Side-chain changes in a minibinder against a hemerythrin domain protein

The target was the hemerythrin HHE cation binding domain protein from Chromatiaceae.

Target sequence: MTDSIATYMTDDHQRCDHLLAACERAVSGGDWNRLAAQTTDFSKALIGHFDMEEQILFPELVAVMPWASGPTGMMTMEHGQMRALVEQLDEAVHAQDADACLGILETLHLVTQQHNAKEEGILYPMAEESLGDQTPDILNRLQAG

Starting binder sequence: SEEVEREDRRLEREFKPAYGEAFPLIDLLVAARRETERTRRMAARIPELKAKIISLIRRYRAL

Backbone model:
């Protein structure tokens, strides 16, 4: 059981990264049913990760540190961009357009690496240092579900 | 309330440059590292690509 918000959320980034890599491998294999299943798994993981942040972590951080609304707002804007890319990926998979799938996956790989680096390097350490005694309760809420 | 809001605006001004400058630099660093690795992988394919070119030239000359 993880006892740190930063570790839990970073591990969840790694889970999402592994699922993205599975999508990349499935496109290369040419099995469209497998690719559709993998993109569904990736999409659920990524959107669930965004929901944990937007519904739990970011609001709690802003509550104790109101100026965090700036950086958390920037991350939420990036979530919107990534949600749009996931929608485009779903469309490309449905159309069985391998070139589009590869291009969208390459873009997702870059933007998730950029996004995760900012959260792991700045926001998660900030949250870990600022949430204090609230950490066990917030961590339980993040893990619930 | 008004005093809390004033202090909050002061703290934001102090820290906004930090994340406002750091985030674009992080984005740039990640993109630069990715492009460097892509270039390294492409360079590693040079022997394979040379062999393919030679094979194609030989086929063209045989026609």
């Amino acid at each position: 059981m993880t006892d740190s918000i930063a570790t839990y959320m970073t591990d969840d980034h790694q889970r999402c990264d592994h699922l993205l890599a599975a999508c990349e491998r499935a496109v290369s294999g040419g099995d469209w049913n497998r690719l559709a299943a993998q993109t569904t798994d990736f999409s659920k993981a990524l959107i669930g990760h965004f929901d944990m942040e937007e519904q739990i972590l970011f609001p709690e951080l802003v509550a104790v540190m109101p100026w965090a609304s700036g950086p958390t707002g920037m991350m939420t804007m990036e979530h919107g961009q990534m949600r749009a890319l996931v929608e485009q990926l779903d469309e490309a998979v449905h159309a069985q357009d391998a070139d589009a799938c590869l291009g969208i996956l390459e873009t997702l790989h870059l933007v998730t690496q950029q996004h995760n680096a900012k959260e792991e390097g700045i926001l998660y350490p900030m949250a870990e240092e600022s949430l204090g005694d609230q950490t066990p309760d917030i961590l339980n809420r993040l893990q619930a579900g | 309330s008004e005093e809390v809001e004033r202090e909050d605006r002061r703290l934001e001004r102090e820290f906004k440059p930090a994340y406002g400058e750091a985030f674009p630099l992080i984005d740039l660093l990640v993109a630069a590292r990715r492009e460097t690795e892509r270039t390294r992988r492409m360079a590693a394919r040079i022997p394979e690509l040379k062999a393919k070119i030679i094979s194609l030239i030989r086929r063209y000359r045989a026609l």

All structures and shifts in binding came from computed predictions of each variant's interface, and none was measured.

The first variant, D27E/V30M/R34K, moved predicted binding downward from the starting design, which remained the current lead. The changes preserved charge while lengthening two side chains on the binder's first helix. Neither design could be placed reliably on the target, so no contact explained the decline.

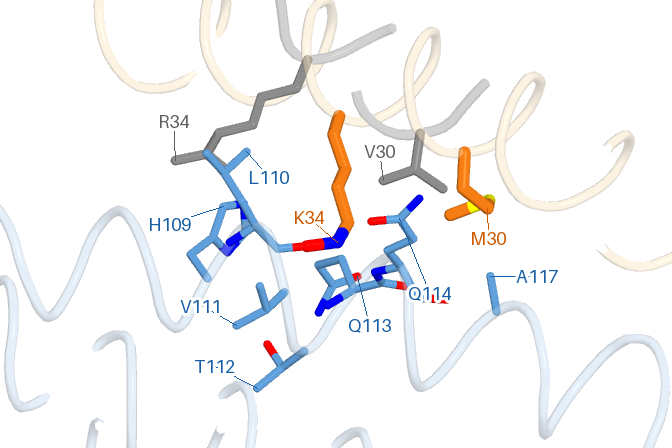
R34K and V30M near target L110, Q113 and Q114, with old side chains in gray, new ones in orange and target residues in blue. Each close-up shows one of several predicted models, with close polar atoms joined by dashes; a bond that most other predictions lack is treated as absent in the text.

Carrying V30L/A31M/R34F, the modelled complex appeared less stable than that of the current lead. Extra hydrophobic bulk at the end of the first helix and in the adjoining loop produced no definite binding mode.

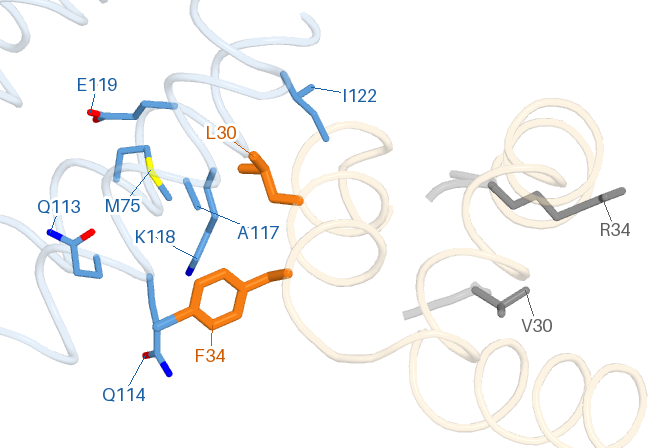
R34F and V30L near target Q114, A117 and K118, with the old binder superimposed on the new pose.

F15R/I26F/D27L was a predicted regression from the current lead. The first helix lost one aromatic ring, gained another and became more positive, but its placement stayed uncertain.

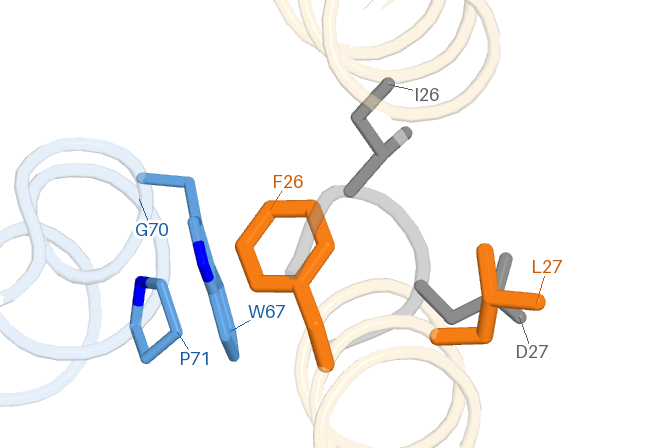
I26F and D27L near target W67 and P71, with the old binder overlaid on the new pose.

The D8V/F15M/F23W variant was expected to leave the binder less able to bind the target. Despite the loss of a charge and a larger ring at position 23, no dependable interface emerged.

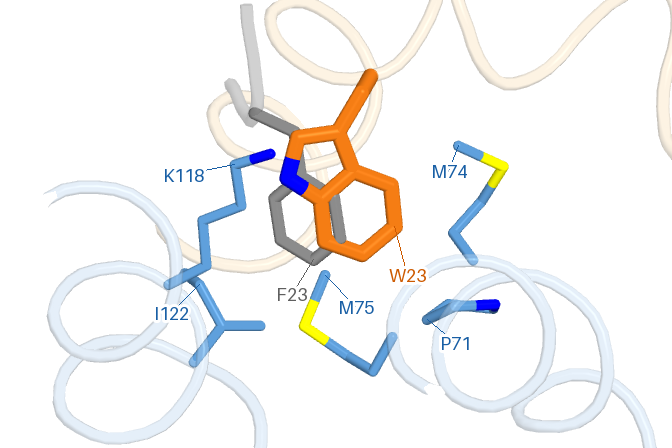
F23W beside target P71, M74, M75, K118 and I122.

With Y19P/D27E/R34Y in place, the binder underperformed the current lead in the prediction. Proline may have disturbed the first helix, although there were no trustworthy contacts to interpret.

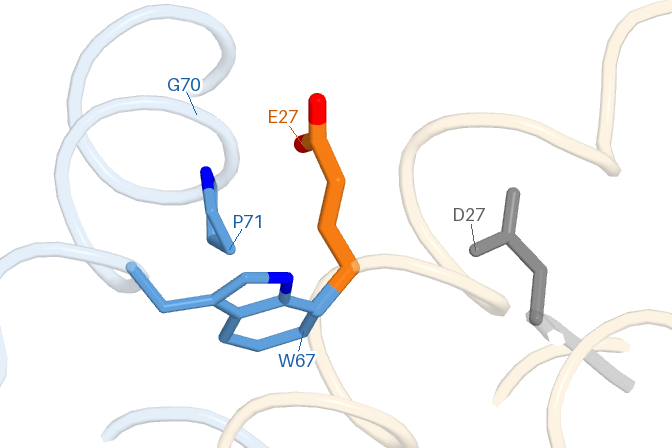
D27E near target W67 and P71, with the old binder superimposed on the new pose.

D8N/Y19R/G20R rendered the modelled binder less sticky toward the target. Added positive charge on the first helix left its orientation unresolved.

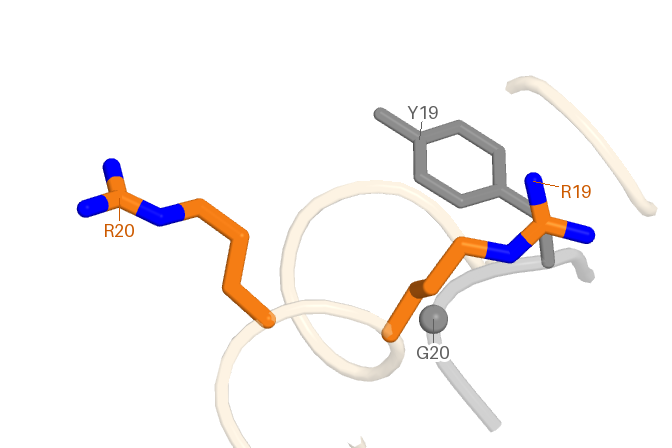
Y19R and G20R, with the old binder overlaid on the new pose and no target residue near enough to draw.

For L11E/F23H/R34H, the direction of predicted binding was downward. Two hydrophobic side chains became polar, and the binder again lacked a settled position.

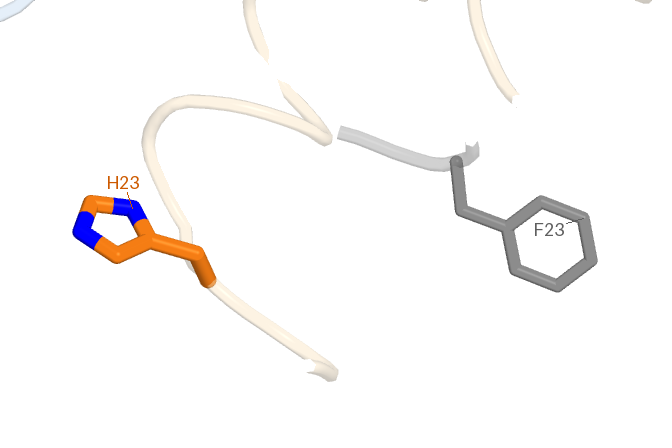
F23H, with the old binder superimposed on the new pose and no target residue within drawing range.

The complex carrying D8V/F15N/I26W/R34L was computed to be less stable than that of the current lead. Redistributing the hydrophobic surface gave no credible docking arrangement, and the starting design was still retained.

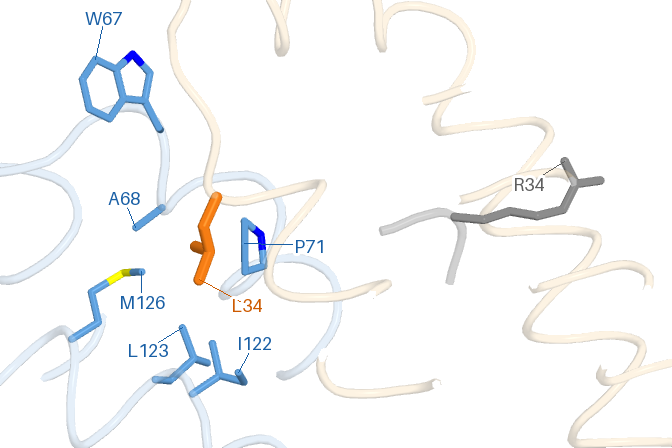
R34L near target W67, P71 and I122, with the old binder overlaid on the new pose.

E12R/P17A/Y19I/Y60K was a large predicted improvement and became the current lead. The binder now adopted a defined position, with R12 against target W67 and I19 against target P71, while A17 and K60 made no consistent contact. Arginine can lie along a tryptophan ring, and isoleucine offers a compact nonpolar partner for proline. Removing the binder's own proline may also have steadied its first helix. All four changes were carried forward, and none could be credited alone.

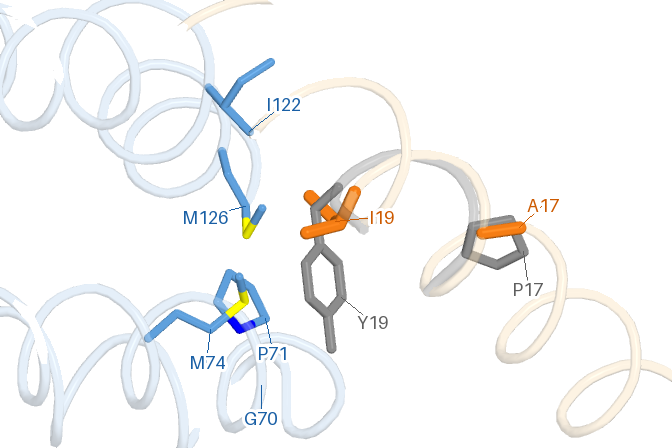
Y19I and P17A with target P71, M74, I122 and M126.

The D8V/I19W/F23D/V30L variant was predicted to be far less able to bind than the current lead. The defined binding mode disappeared. Binder F23 had sat among target P71, M74, M75, K118, I122 and L123, a largely nonpolar patch where burying aspartate would probably be costly. Tryptophan at position 19 may also have crowded target P71.

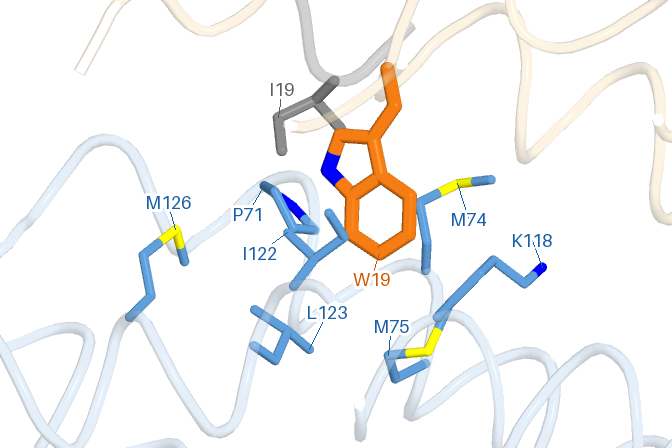
I19W near target P71, M74, I122 and M126.

With R12K/G20R/E35D in place, the binder was predicted to outperform the current lead by a wide margin, and replaced it. K12 rested against target W67 as arginine had, and positions 20 and 35 had no persistent partner before or after. Elsewhere, binder A22 and I53 gained contact with target I122, and K50 with target P125, while F23 lost target L123 and R34 lost target L110. This suggested a shift in seating that engaged the second helix more closely, but the changed residues' own contacts did not explain the gain.

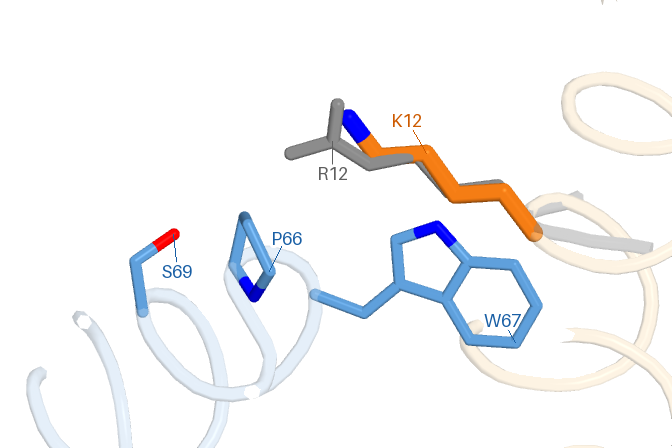
R12K beside target P66, W67 and S69.

K12V/A22F/F23I/D27Q made the binder far less sticky toward the target in the prediction. V12 still met target W67, and F22 reached target G121 as well as I122. However, I23 kept only target M74 and K118, giving up P71, M75 and I122, and Q27 formed a hydrogen bond to target K118 in place of a salt bridge. Poorer filling of the nonpolar patch and the lost charge pair were plausible causes.

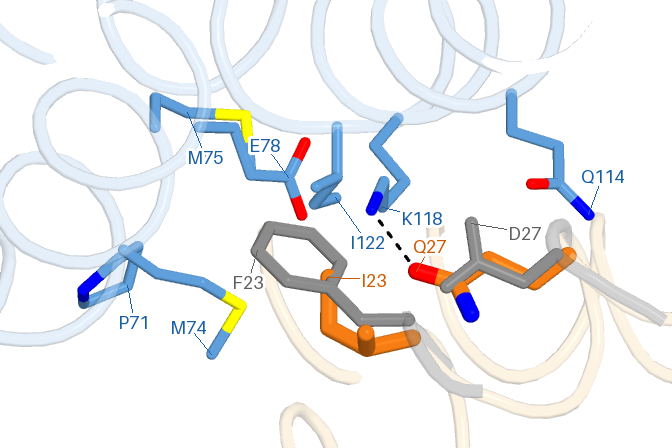
F23I and D27Q among target P71, M74, M75, Q114 and K118.

K12A/I26V/K50I/K60L sent predicted binding sharply downward. V26 preserved the contacts with target A117 and K118, but each replaced lysine lost its target partners: W67 for position 12, P125 for position 50, and M65 and W67 for position 60. Binder A22, I53 and I57 also shed contacts. The lysines' long hydrocarbon stems had probably supplied a reach that shorter side chains lacked.

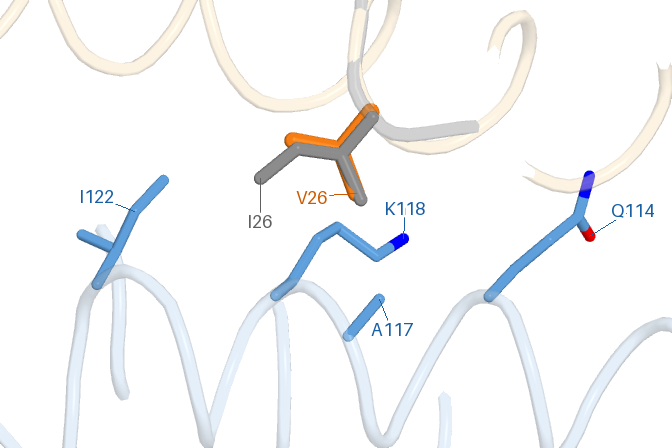
I26V beside target A117 and K118.

Carrying D27Q/V30Y/K60S, the modelled complex appeared less stable than that of the current lead. Q27 hydrogen-bonded to target Q114 and K118 and removed a negative charge near target E78, but forfeited the K118 salt bridge. Y30 added target A117 to its contacts with Q113 and Q114, whereas S60 kept target W67 and lost M65. The new contacts apparently did not compensate for those surrendered.

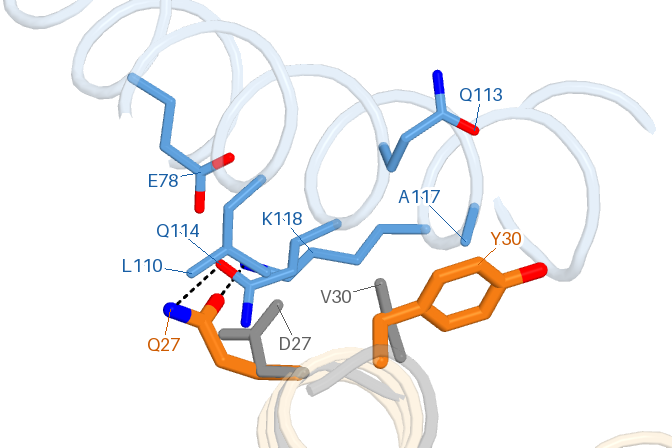
D27Q and V30Y near target E78, Q113, Q114, A117 and K118.

R34E/R59Q/K60H/R61K brought essentially no predicted change from the current lead, which was kept. Positions 34 and 59 had no lasting target contact in either design. H60 retained target W67 but not M65, while K61 preserved the hydrogen bond to the backbone of target E129 and added a salt bridge to its side chain. These effects may have cancelled, or each may have been small.

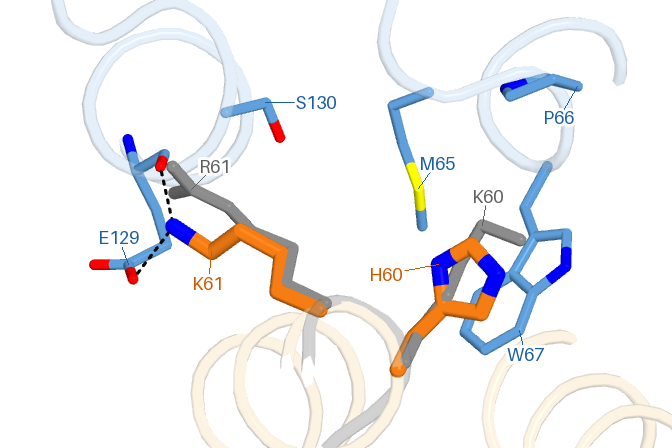
K60H and R61K with target M65, W67 and E129.

The F15R/I19H/R58P/R61A variant was expected to leave the binder far less able to bind. It could no longer be placed reliably. F15 had lain against target W67, P71 and M126, and I19 against P71, so polar replacements probably suited that surface poorly. R58P and R61A removed side chains that had bonded to target E129, and proline may also have distorted the second helix.

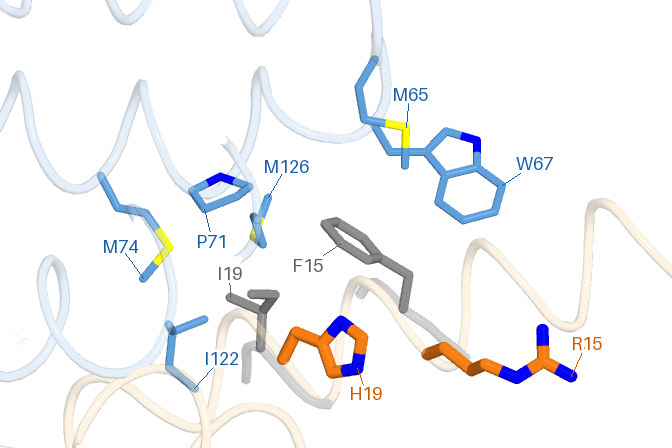
F15R and I19H near target W67, P71 and M126, with the variant superimposed on the earlier design's pose.

With F15L/I19V/F23L/R61Q in place, the binder fell far short of the current lead in predicted binding. L15 held target W67 but lost P71 and M126, and L23 lost target P71 and M75 while gaining target L123. Q61 no longer bonded to the backbone of target E129. Although V19 added contacts with target W67 and I122, the smaller aliphatic side chains seemed unable to stand in for the two rings.

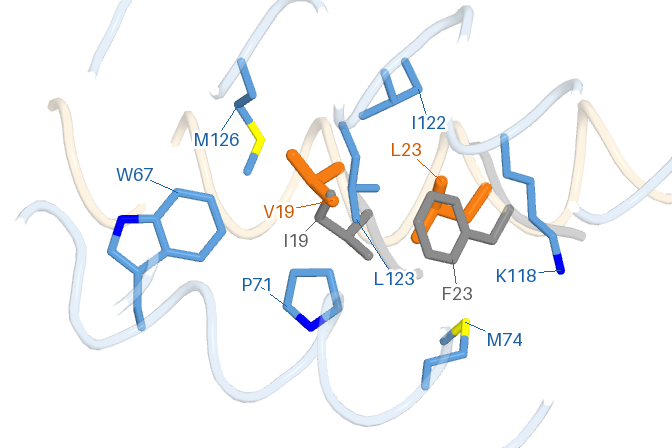
F23L and I19V among target W67, P71, M74, K118 and I122.

F23I/D27L/L56F/R61L rendered the modelled binder much less sticky toward the target, and its placement became uncertain. L56 had only grazed target W67. The likelier causes were the combined loss of the F23 ring, the D27 salt bridge to target K118 and the R61 hydrogen bond to target E129.

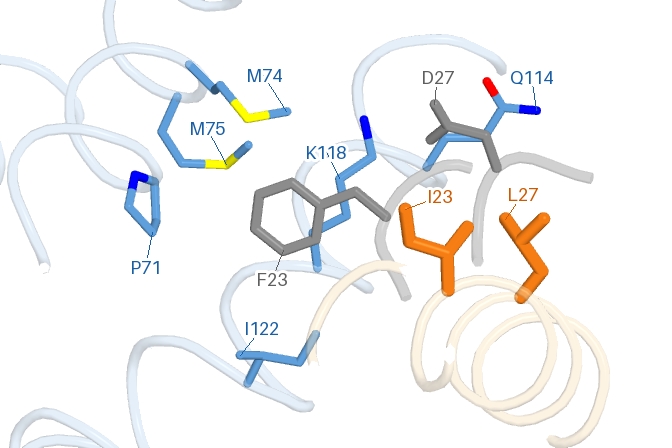
F23I and D27L near target M74, M75, Q114 and K118.

The best design overall was therefore the one obtained with R12K/G20R/E35D. It differed from the start by E12K/P17A/Y19I/G20R/E35D/Y60K and was predicted to bind far better, through a confidently modelled interface.

Final binder sequence: SEEVEREDRRLKREFKAAIREAFPLIDLLVAARRDTERTRRMAARIPELKAKIISLIRRKRAL

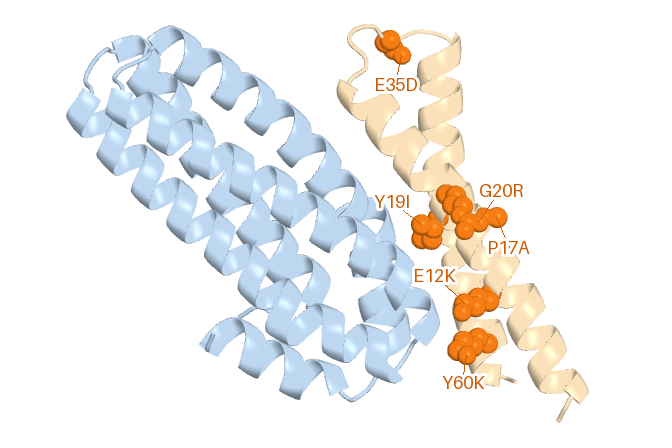
The whole final complex, with the target in pale blue, the binder in pale orange and side chains that differ from the start as orange spheres.

The predictions favored a nonpolar core on the binder's first helix: phenylalanine at 15 against target W67, P71 and M126, isoleucine at 19 against target P71, and phenylalanine at 23 across target P71, M74, M75, K118 and I122. Binder A22, I26 and V30 extended this face, and I53, I54 and I57 on the second helix covered target M65, I122, P125 and M126. Around the core, they favored aspartate at 27 for target K118, long lysines at 12, 50 and 60 to reach target W67, P125 and M65, and basic residues at 58 and 61 for target E129, with lysine apparently able to replace arginine at 61.

The predictions disfavored aliphatic or polar replacements for the two phenylalanines, bulky or polar residues at 19, loss of the charge at 27, shortening the lysines together and placing proline within either helix. Because every variant combined several changes, these preferences remained inferences about individual positions.